Q: Two chains are in play. Target, a DinB-like domain-containing protein from Chloroflexota: MSPDAALAVREAARQLLHETHAAMREAVGGLDAEALDWRPAAETNSLAALVAHALEAERFLVASAADVAVERDRDAQFRVQVSGPDVLLALIDRRETEIDGYLDLVGAQQLGREVVRPGRSRSGAWWLLHAVDHGREHLGQAMLTRQLWEARERR
The starting minibinder, 79 residues long: MSEEERERLAEEYRRQLRAIIDRFQNDPGGTPEDALDENMALFRAFPLNGAAPLGDEEIDALAAFLALIQARDDDDDDF

Co-folded model of the target and the binder:
């Protein structure tokens, strides 16, 4: 992959991730702690948990594209409870800054090499594109969760 | 917009939403990402300033849909 092509891919991924983060801020905005911590069914995640998990997973996936190890506790993400929307908005901002830092390490060599993580060996390009794909899928879940909360409130 | 037109749009929204869920459940090539993307596009196209016009059946079906896709995440395909 040429350096120019790698830069274009990296910056496209950055733009798509930032668009997902902007949509997450919209999904969180205007909701109180009860709404953010509400679960549509007993075996589902709250909007707060979905956002926290999506951001931590994006950080892990983008860091993997750069072949940088990061600590994570997947189960803790799904236990997230919040005092209000400002906590989540601050988390979105902090994770976006961290993810941008890892993106800055991604070039043609990183996109083209294999990176091994437990249970998976993929190219750096795969790790980066999966970060975009995973984030958007979880945004869809978050938006649906908000739709269900708002529909329940109208009842 | 008239109340009759609003109700027609709400029923069309619900009809299209049920079709999205049905395709995901019955199409062997259907993915959670496609269903979620279609739902988001449908909601954004709906011309009301407020909550999606969901009845009890749609609420229950969507909650079950979320439970189904989130159970797949527990199968270690997700990070």
């Amino acid at each position: 992959m040429s350096p120019d092509a790698a830069l274009a891919v990296r910056e496209a991924a950055r733009q798509l991730l930032h668009e997902t983060h902007a949509a997450m801020r919209e999904a969180v905005g205007g909701l109180d702690a009860e709404a953010l911590d509400w679960r549509p069914a007993a075996e589902t995640n709250s909007l707060a948990a979905l956002v926290a998990h999506a951001l931590e997973a994006e950080r892990f996936l983008v860091a993997s594209a750069a072949d940088v190890a990061v600590e994570r506790d997947r189960d803790a993400q799904f236990r997230v409870q919040v005092s209000g929307p400002d906590v989540l908005l601050a988390l979105i901002d902090r994770r976006e800054t961290e993810i941008d830092g890892y993106l800055d390490l991604v070039g043609a060599q990183q996109l083209g090499r294999e990176v091994v993580r437990p249970g998976r060996s993929r190219s750096g390009a795969w790790w980066l594109l999966h970060a975009v794909d995973h984030g958007r899928e979880h945004l869809g879940q978050a938006m649906l969760t908000r739709q269900l909360w708002e529909a329940r409130e109208r009842r | 917009m008239s109340e009759e037109e609003r109700e027609r749009l709400a029923e069309e929204y619900r009809r299209q939403l049920r079709a999205i869920i049905d395709r995901f459940q019955n199409d062997p090539g259907g993915t959670p990402e496609d269903a979620l993307d279609e739902n988001m596009a449908l909601f954004r196209a709906f011309p009301l300033n407020g909550a999606a016009p969901l009845g009890d059946e749609e609420i229950d079906a969507l909650a079950a849909f979320l439970a189904l896709i989130q159970a797949r995440d527990d199968d270690d395909d997700d990070f």
Where do they meet?

A: On the target, the site is mostly helical. Greasy residues such as F60, L61, M143, L144 and L148 lie among charged and polar ones, including R74, H130, D133, E137, Q141 and Q147, with a loop from P40 to N45 along one edge and R155 near the end of the chain. The binder covers it with helices 2 and 3, the loop between them and its C-terminal tail. Structures and outcomes here are all computed, not measured, so experiments could disagree.

Q: Start with L66Q, on binder helix 3. How does this mutant fare against the starting design?

A: It is predicted to weaken binding, so the start stays the incumbent. Binder L66 lies against target P40, Q141 and L144. Q66 keeps L144, touches T44 and hydrogen-bonds to T145, but leaves P40 and Q141. Binder A51 also loses its contacts with E150 and R154. A polar side chain is probably a poorer match for greasy L144.

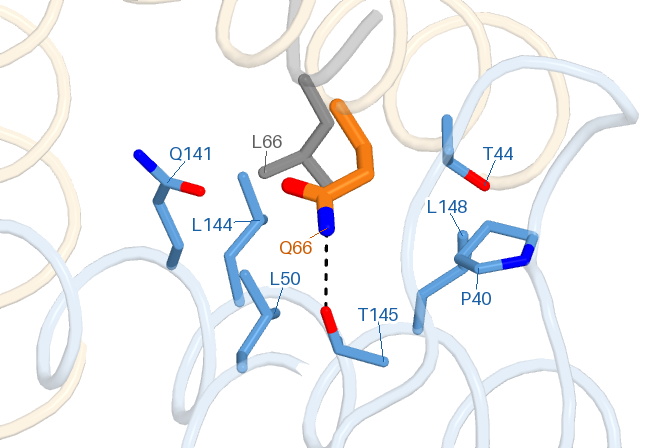
Binder L66 in gray and its replacement Q66 in orange, with target residues including P40, Q141, L144 and T145 in blue. Each close-up shows one of several predicted models, with close polar atoms joined by dashes; the discussion ignores those that don't recur across predictions.

Q: Next, L36T on helix 2 together with D78H in the C-terminal tail?

A: This pair is predicted to weaken binding by a large margin, and the incumbent stands. L36 nestles against target E137, G140 and Q141, while D78 forms a salt bridge with R74 and hydrogen bonds with H53 and H134. Neither T36 nor H78 settles into a reliable position in the model. Threonine is smaller and more polar than leucine, and histidine lacks aspartate's firm negative charge, but the pair cannot say which swap costs more.

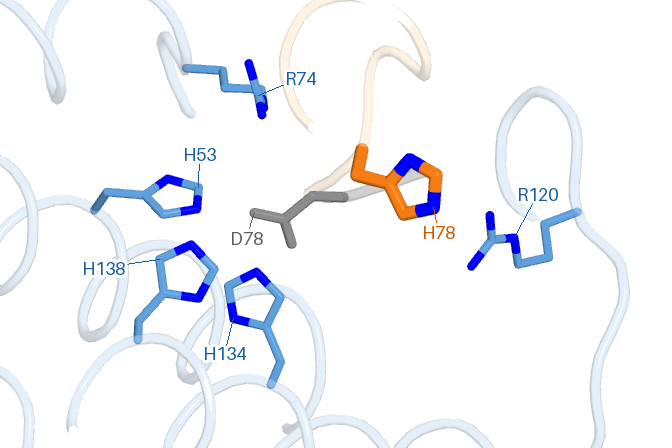
The D78H swap in the binder's tail, near target residues H53, R74, R120 and H134.

Q: And M40N, also on helix 2?

A: Binding is predicted to weaken, so nothing is carried forward. M40 rests on target M143. N40 still touches M143 and adds a hydrogen bond to the backbone of G140, yet that is not enough in the prediction. Nearby, binder E33 and L36 both lose contact with E137. The likely reason is polarity: asparagine offers M143 less greasy surface than methionine does.

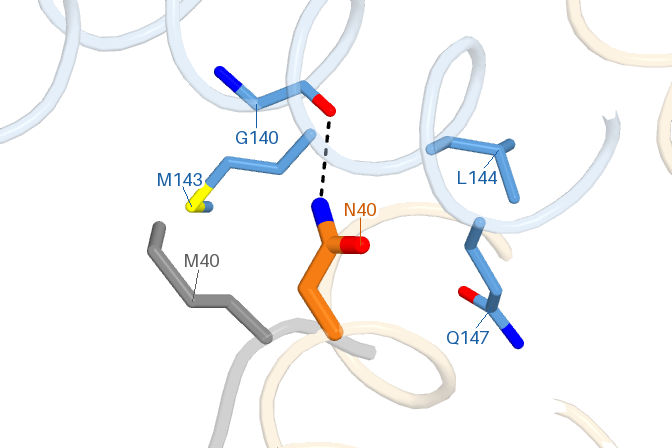
The M40N swap on binder helix 2, beside target G140, M143, L144 and Q147.

Q: What about D56G, at the start of helix 3?

A: This mutant, too, is predicted to weaken binding, and the incumbent is unchanged. D56 makes a salt bridge with target R155; G56 has no side chain to do so and only grazes that arginine. Some new contacts appear elsewhere, among them a hydrogen bond from binder Y13 to Q147. The lost charge pairing is the simplest explanation.

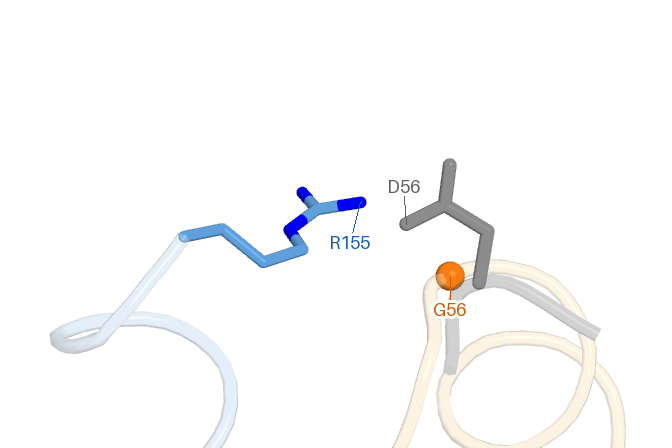
The D56G swap on binder helix 3, facing target R155.

Q: Now L54I, in the loop before helix 3, with D78P in the tail?

A: Together they are predicted to strengthen binding, and both become part of the incumbent. I54 keeps L54's contact with target A151. P78 gives up the salt bridge with R74 and the hydrogen bonds to H53 and H134, leaving only light contact with R72, R74 and R120. Meanwhile binder D74 gains a salt bridge with R74, which may offset part of that loss. The contacts do not fully explain the gain, nor do they divide the credit.

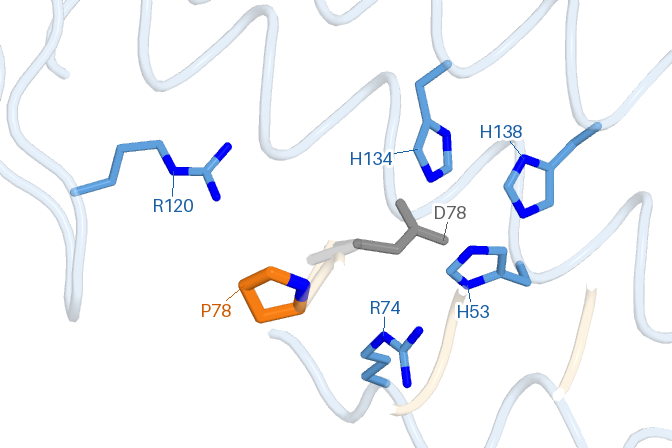
The D78P swap in the binder's tail, with target H53, R74, R120, H134 and H138.

Q: On that new incumbent, D73S, late in helix 3?

A: It is predicted to strengthen binding, so S73 is carried forward. D73 hydrogen-bonds to target Q141 but sits close to E137, another negative charge. S73 hydrogen-bonds to E137 instead. Removing the repulsion between like charges while keeping a polar group probably helps.

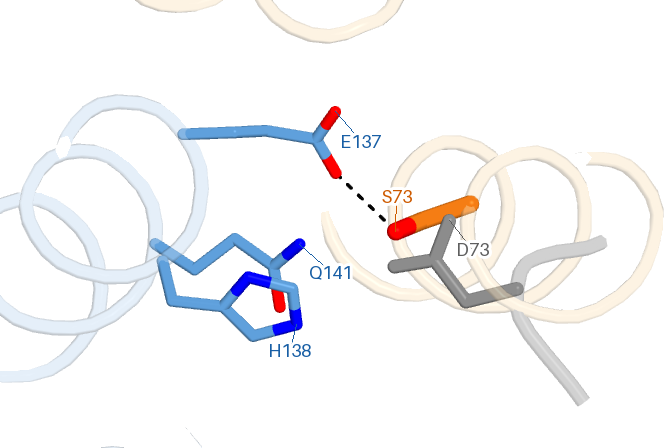
The D73S swap on binder helix 3, near target E137, H138 and Q141.

Q: F43W on helix 2, combined with L66A on helix 3?

A: The pair is predicted to leave binding about the same, so the incumbent keeps F43 and L66. W43 stays on target Q147, as F43 did. A66 holds on to L144 but loses P40, T44, Q141 and T145, as expected of a smaller side chain. Binder L62 picks up Q147 and S73 reaches Q141, which might compensate. Either swap could be neutral, or one could mask the other.

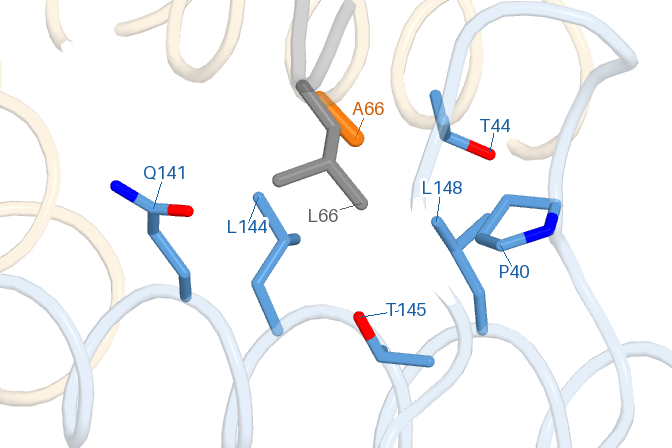
The L66A swap on binder helix 3, with target P40, T44, Q141, L144, T145 and L148.

Q: Back to position 40, this time with M40F?

A: This mutant is predicted to strengthen binding, and F40 joins the incumbent. M40 touches target M143; F40 covers M143 and also reaches G140 and L144. Binder F43 loses Q147, and L66 lets go of P40 and T44, without cancelling the predicted gain. A large aromatic side chain seems to suit this greasy patch, consistent with the poorer showing of asparagine here.

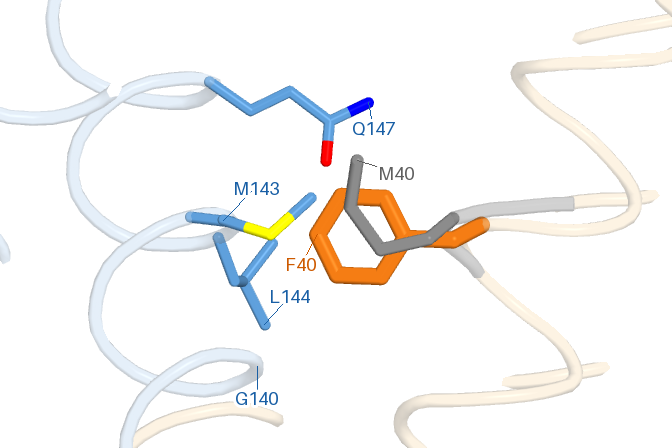
The M40F swap on binder helix 2, against target G140, M143, L144 and Q147.

Q: Then D74W at the end of helix 3, plus D77L in the tail?

A: The predicted effect is a large weakening, and the incumbent keeps both aspartates. D74 has a salt bridge with target R74, which W74 only brushes. D77 hydrogen-bonds to H130; L77 instead lies on L61. The pair exchanges charged, polar interactions for greasy surface, a likely poor trade beside R74 and H130. How much each swap contributes stays open.

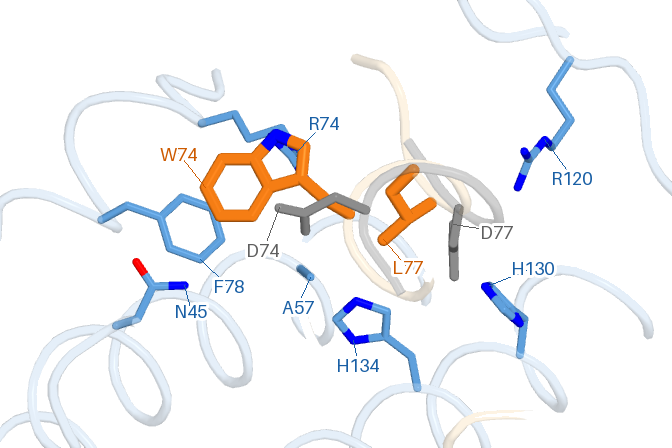
The D74W and D77L swaps near the binder's C-terminus, with target N45, R74, F78, H130 and H134 among the residues drawn.

Q: A63V, in the middle of helix 3?

A: It is predicted to weaken binding, so A63 remains. The alanine sits against target P40. V63 keeps that contact and adds L148, which looks favorable on paper. Elsewhere, binder A51 loses E150 and L66 exchanges T145 for T44. The contacts do not clearly account for the result; valine's extra bulk may fit poorly here.

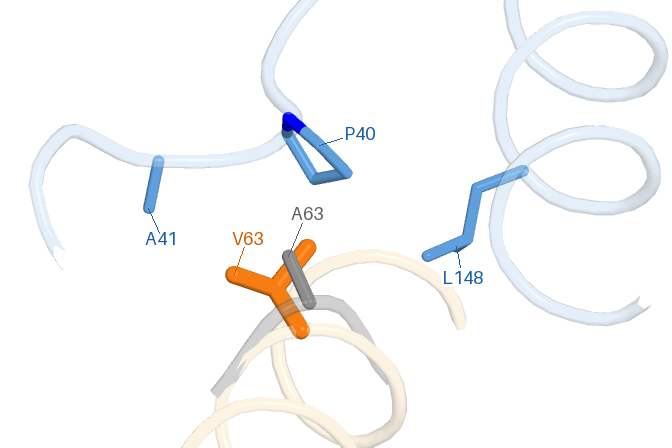
The A63V swap on binder helix 3, beside target P40, A41 and L148.

Q: E33L on helix 2, with D56G tried again on helix 3?

A: This double mutant is predicted to weaken binding, and the incumbent stands. E33 lies near target D133, a like charge; L33 removes that clash and rests on R136 and E137. G56, however, again loses the salt bridge with R155. Since D56G is also predicted to weaken binding on its own, it may well account for the result, but the effect of E33L remains unknown.

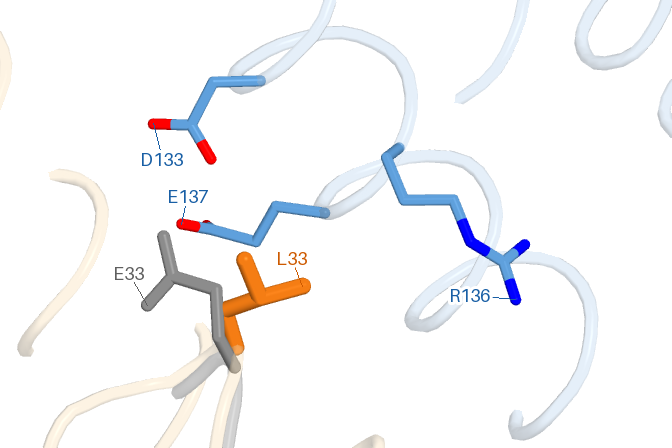
The E33L swap on binder helix 2, near target D133, R136 and E137.

Q: N39H, on helix 2?

A: Binding is predicted to stay about the same, so N39 is kept. Both N39 and H39 hydrogen-bond to target Q147, and the histidine adds contact with L144. Against that, binder Y13 loses its own hydrogen bond to Q147, L36 loses L144 and A51 loses E150. Preserving the polar link to Q147 probably matters most for the even result.

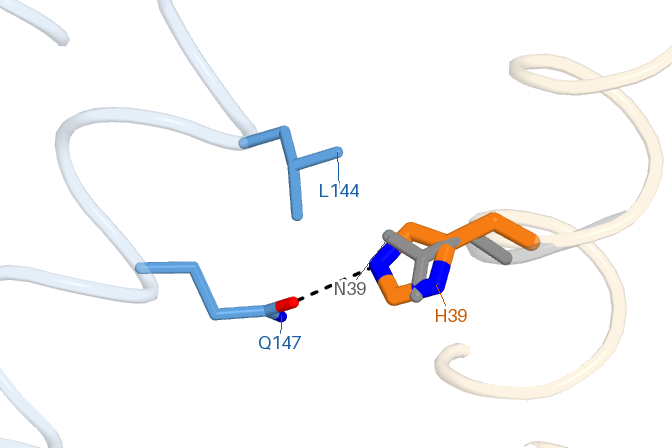
The N39H swap on binder helix 2, with target L144 and Q147.

Q: What if the tail goes back, with P78D?

A: The reversal is predicted to weaken binding, so P78 stays. In the incumbent, P78's backbone hydrogen-bonds to target R74. D78 finds no lasting contact, and neighboring D77 loses its hydrogen bond to H130. An acid near R74 might look attractive, so charge alone does not explain this. The test does support proline at this position, separately from L54I.

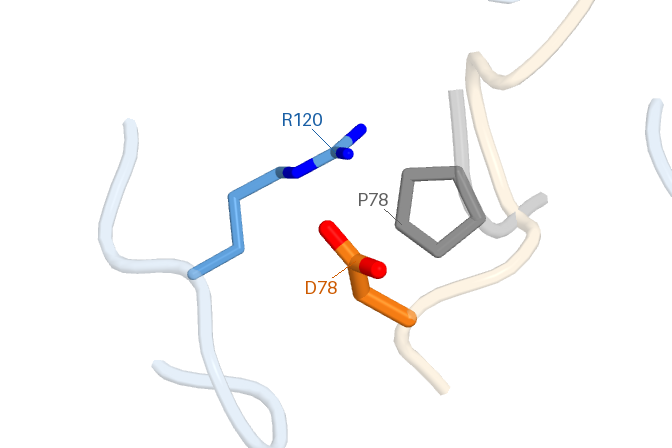
The P78D swap in the binder's tail, near target R120.

Q: Position 36 again, now L36M?

A: Here the prediction is a large weakening, and the incumbent keeps its leucine. L36 touches target E137, G140, Q141 and L144; M36 retains only G140 and L144. Binder P32 also loses E137. Both side chains are greasy, so polarity is not the issue. A difference in shape may be, though the lost contacts alone hardly explain so large a drop.

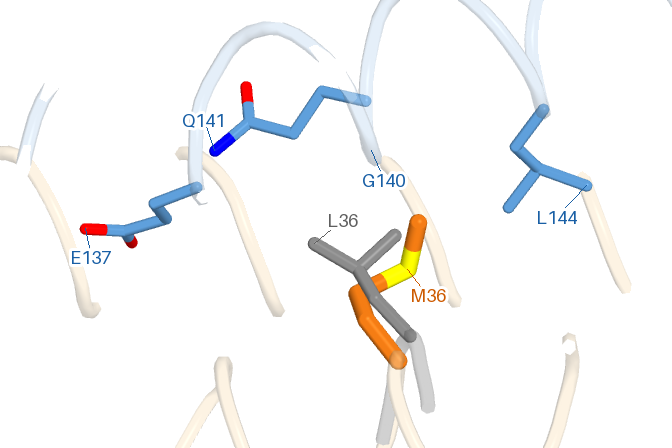
The L36M swap on binder helix 2, with target E137, G140, Q141 and L144.

Q: D56G once more, now with L66A?

A: The combination is predicted to weaken binding, leaving the incumbent as it was. G56 again gives up the salt bridge with target R155. A66 touches P40 and L144 but no longer Q141 or T145, while binder L36 and P32 both lose E137. The missing charge at position 56 is a reasonable suspect, since D56G is also unfavorable alone; any share due to L66A cannot be separated.

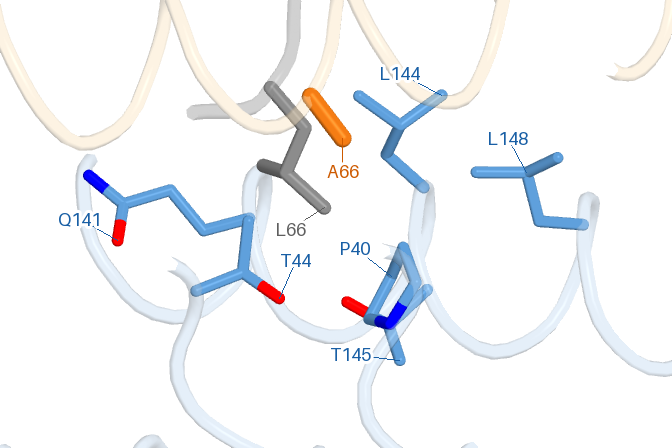
The L66A swap on binder helix 3, with target P40, T44, Q141, L144, T145 and L148.

Q: And P32I, at the start of helix 2?

A: It is predicted to weaken binding by a large margin, so P32 is retained. Both P32 and I32 rest on target E137. The differences lie nearby: binder L36 loses E137 and Q141, and Y13 loses its hydrogen bond to Q147. Isoleucine's different size and shape may disturb these neighbors, but the contacts do not fully explain the scale of the drop.

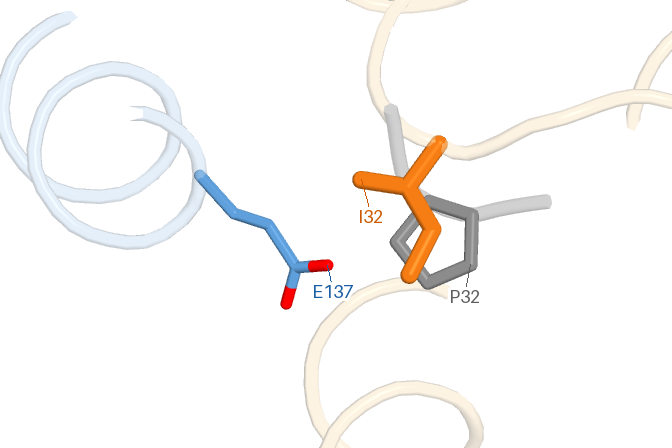
The P32I swap on binder helix 2, beside target E137.

Q: Which design is the incumbent at the end, then?

A: The one carrying M40F, L54I, D73S and D78P, predicted to bind far more strongly than the start: MSEEERERLAEEYRRQLRAIIDRFQNDPGGTPEDALDENFALFRAFPLNGAAPIGDEEIDALAAFLALIQARSDDDDPF

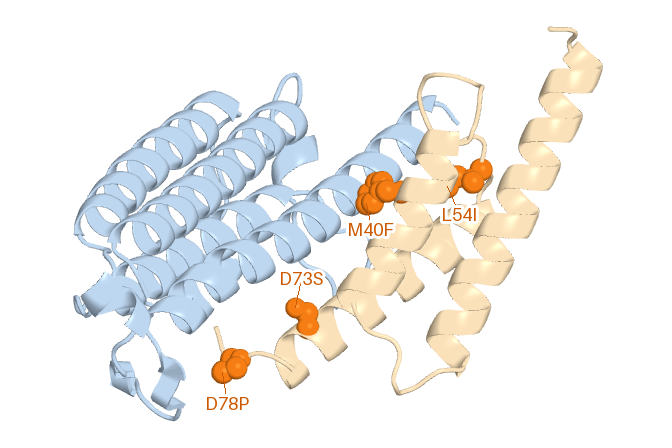
The whole final complex, with the target in pale blue, the binder in pale orange and the changed side chains as orange spheres.

Q: So what does this target want from a binder?

A: The predictions favor a greasy core with well-placed polar and charged groups around it. On helix 2, position 36 wants leucine: methionine does much worse alone, and threonine does so alongside another swap. Position 40 wants a large aromatic residue over target M143 and L144, not a polar one. Proline is favored at 32, while 39 accepts asparagine or histidine, both able to hydrogen-bond to Q147.

On helix 3, position 56 should keep its acid for R155. Position 63 favors small alanine over valine. At 66, glutamine is unfavorable, but alanine was tried only in pairs, so how much bulk is needed remains uncertain. Position 73 favors serine, polar but uncharged, near E137. Binder I59, L62, F65 and I69 add greasy contacts, though none was varied.

Toward the tail, keep D74 and D77 facing R74 and H130, since replacing both with greasy residues looks costly. Proline is favored over aspartate at 78, and F79, also unvaried, sits among F60, L61, W126 and W127. L54I remains unproven by itself. Above all, avoid placing acids against E137, removing the partner of R155, or judging a swap by its new contacts alone: several mutants gain contacts and are still predicted to bind less well.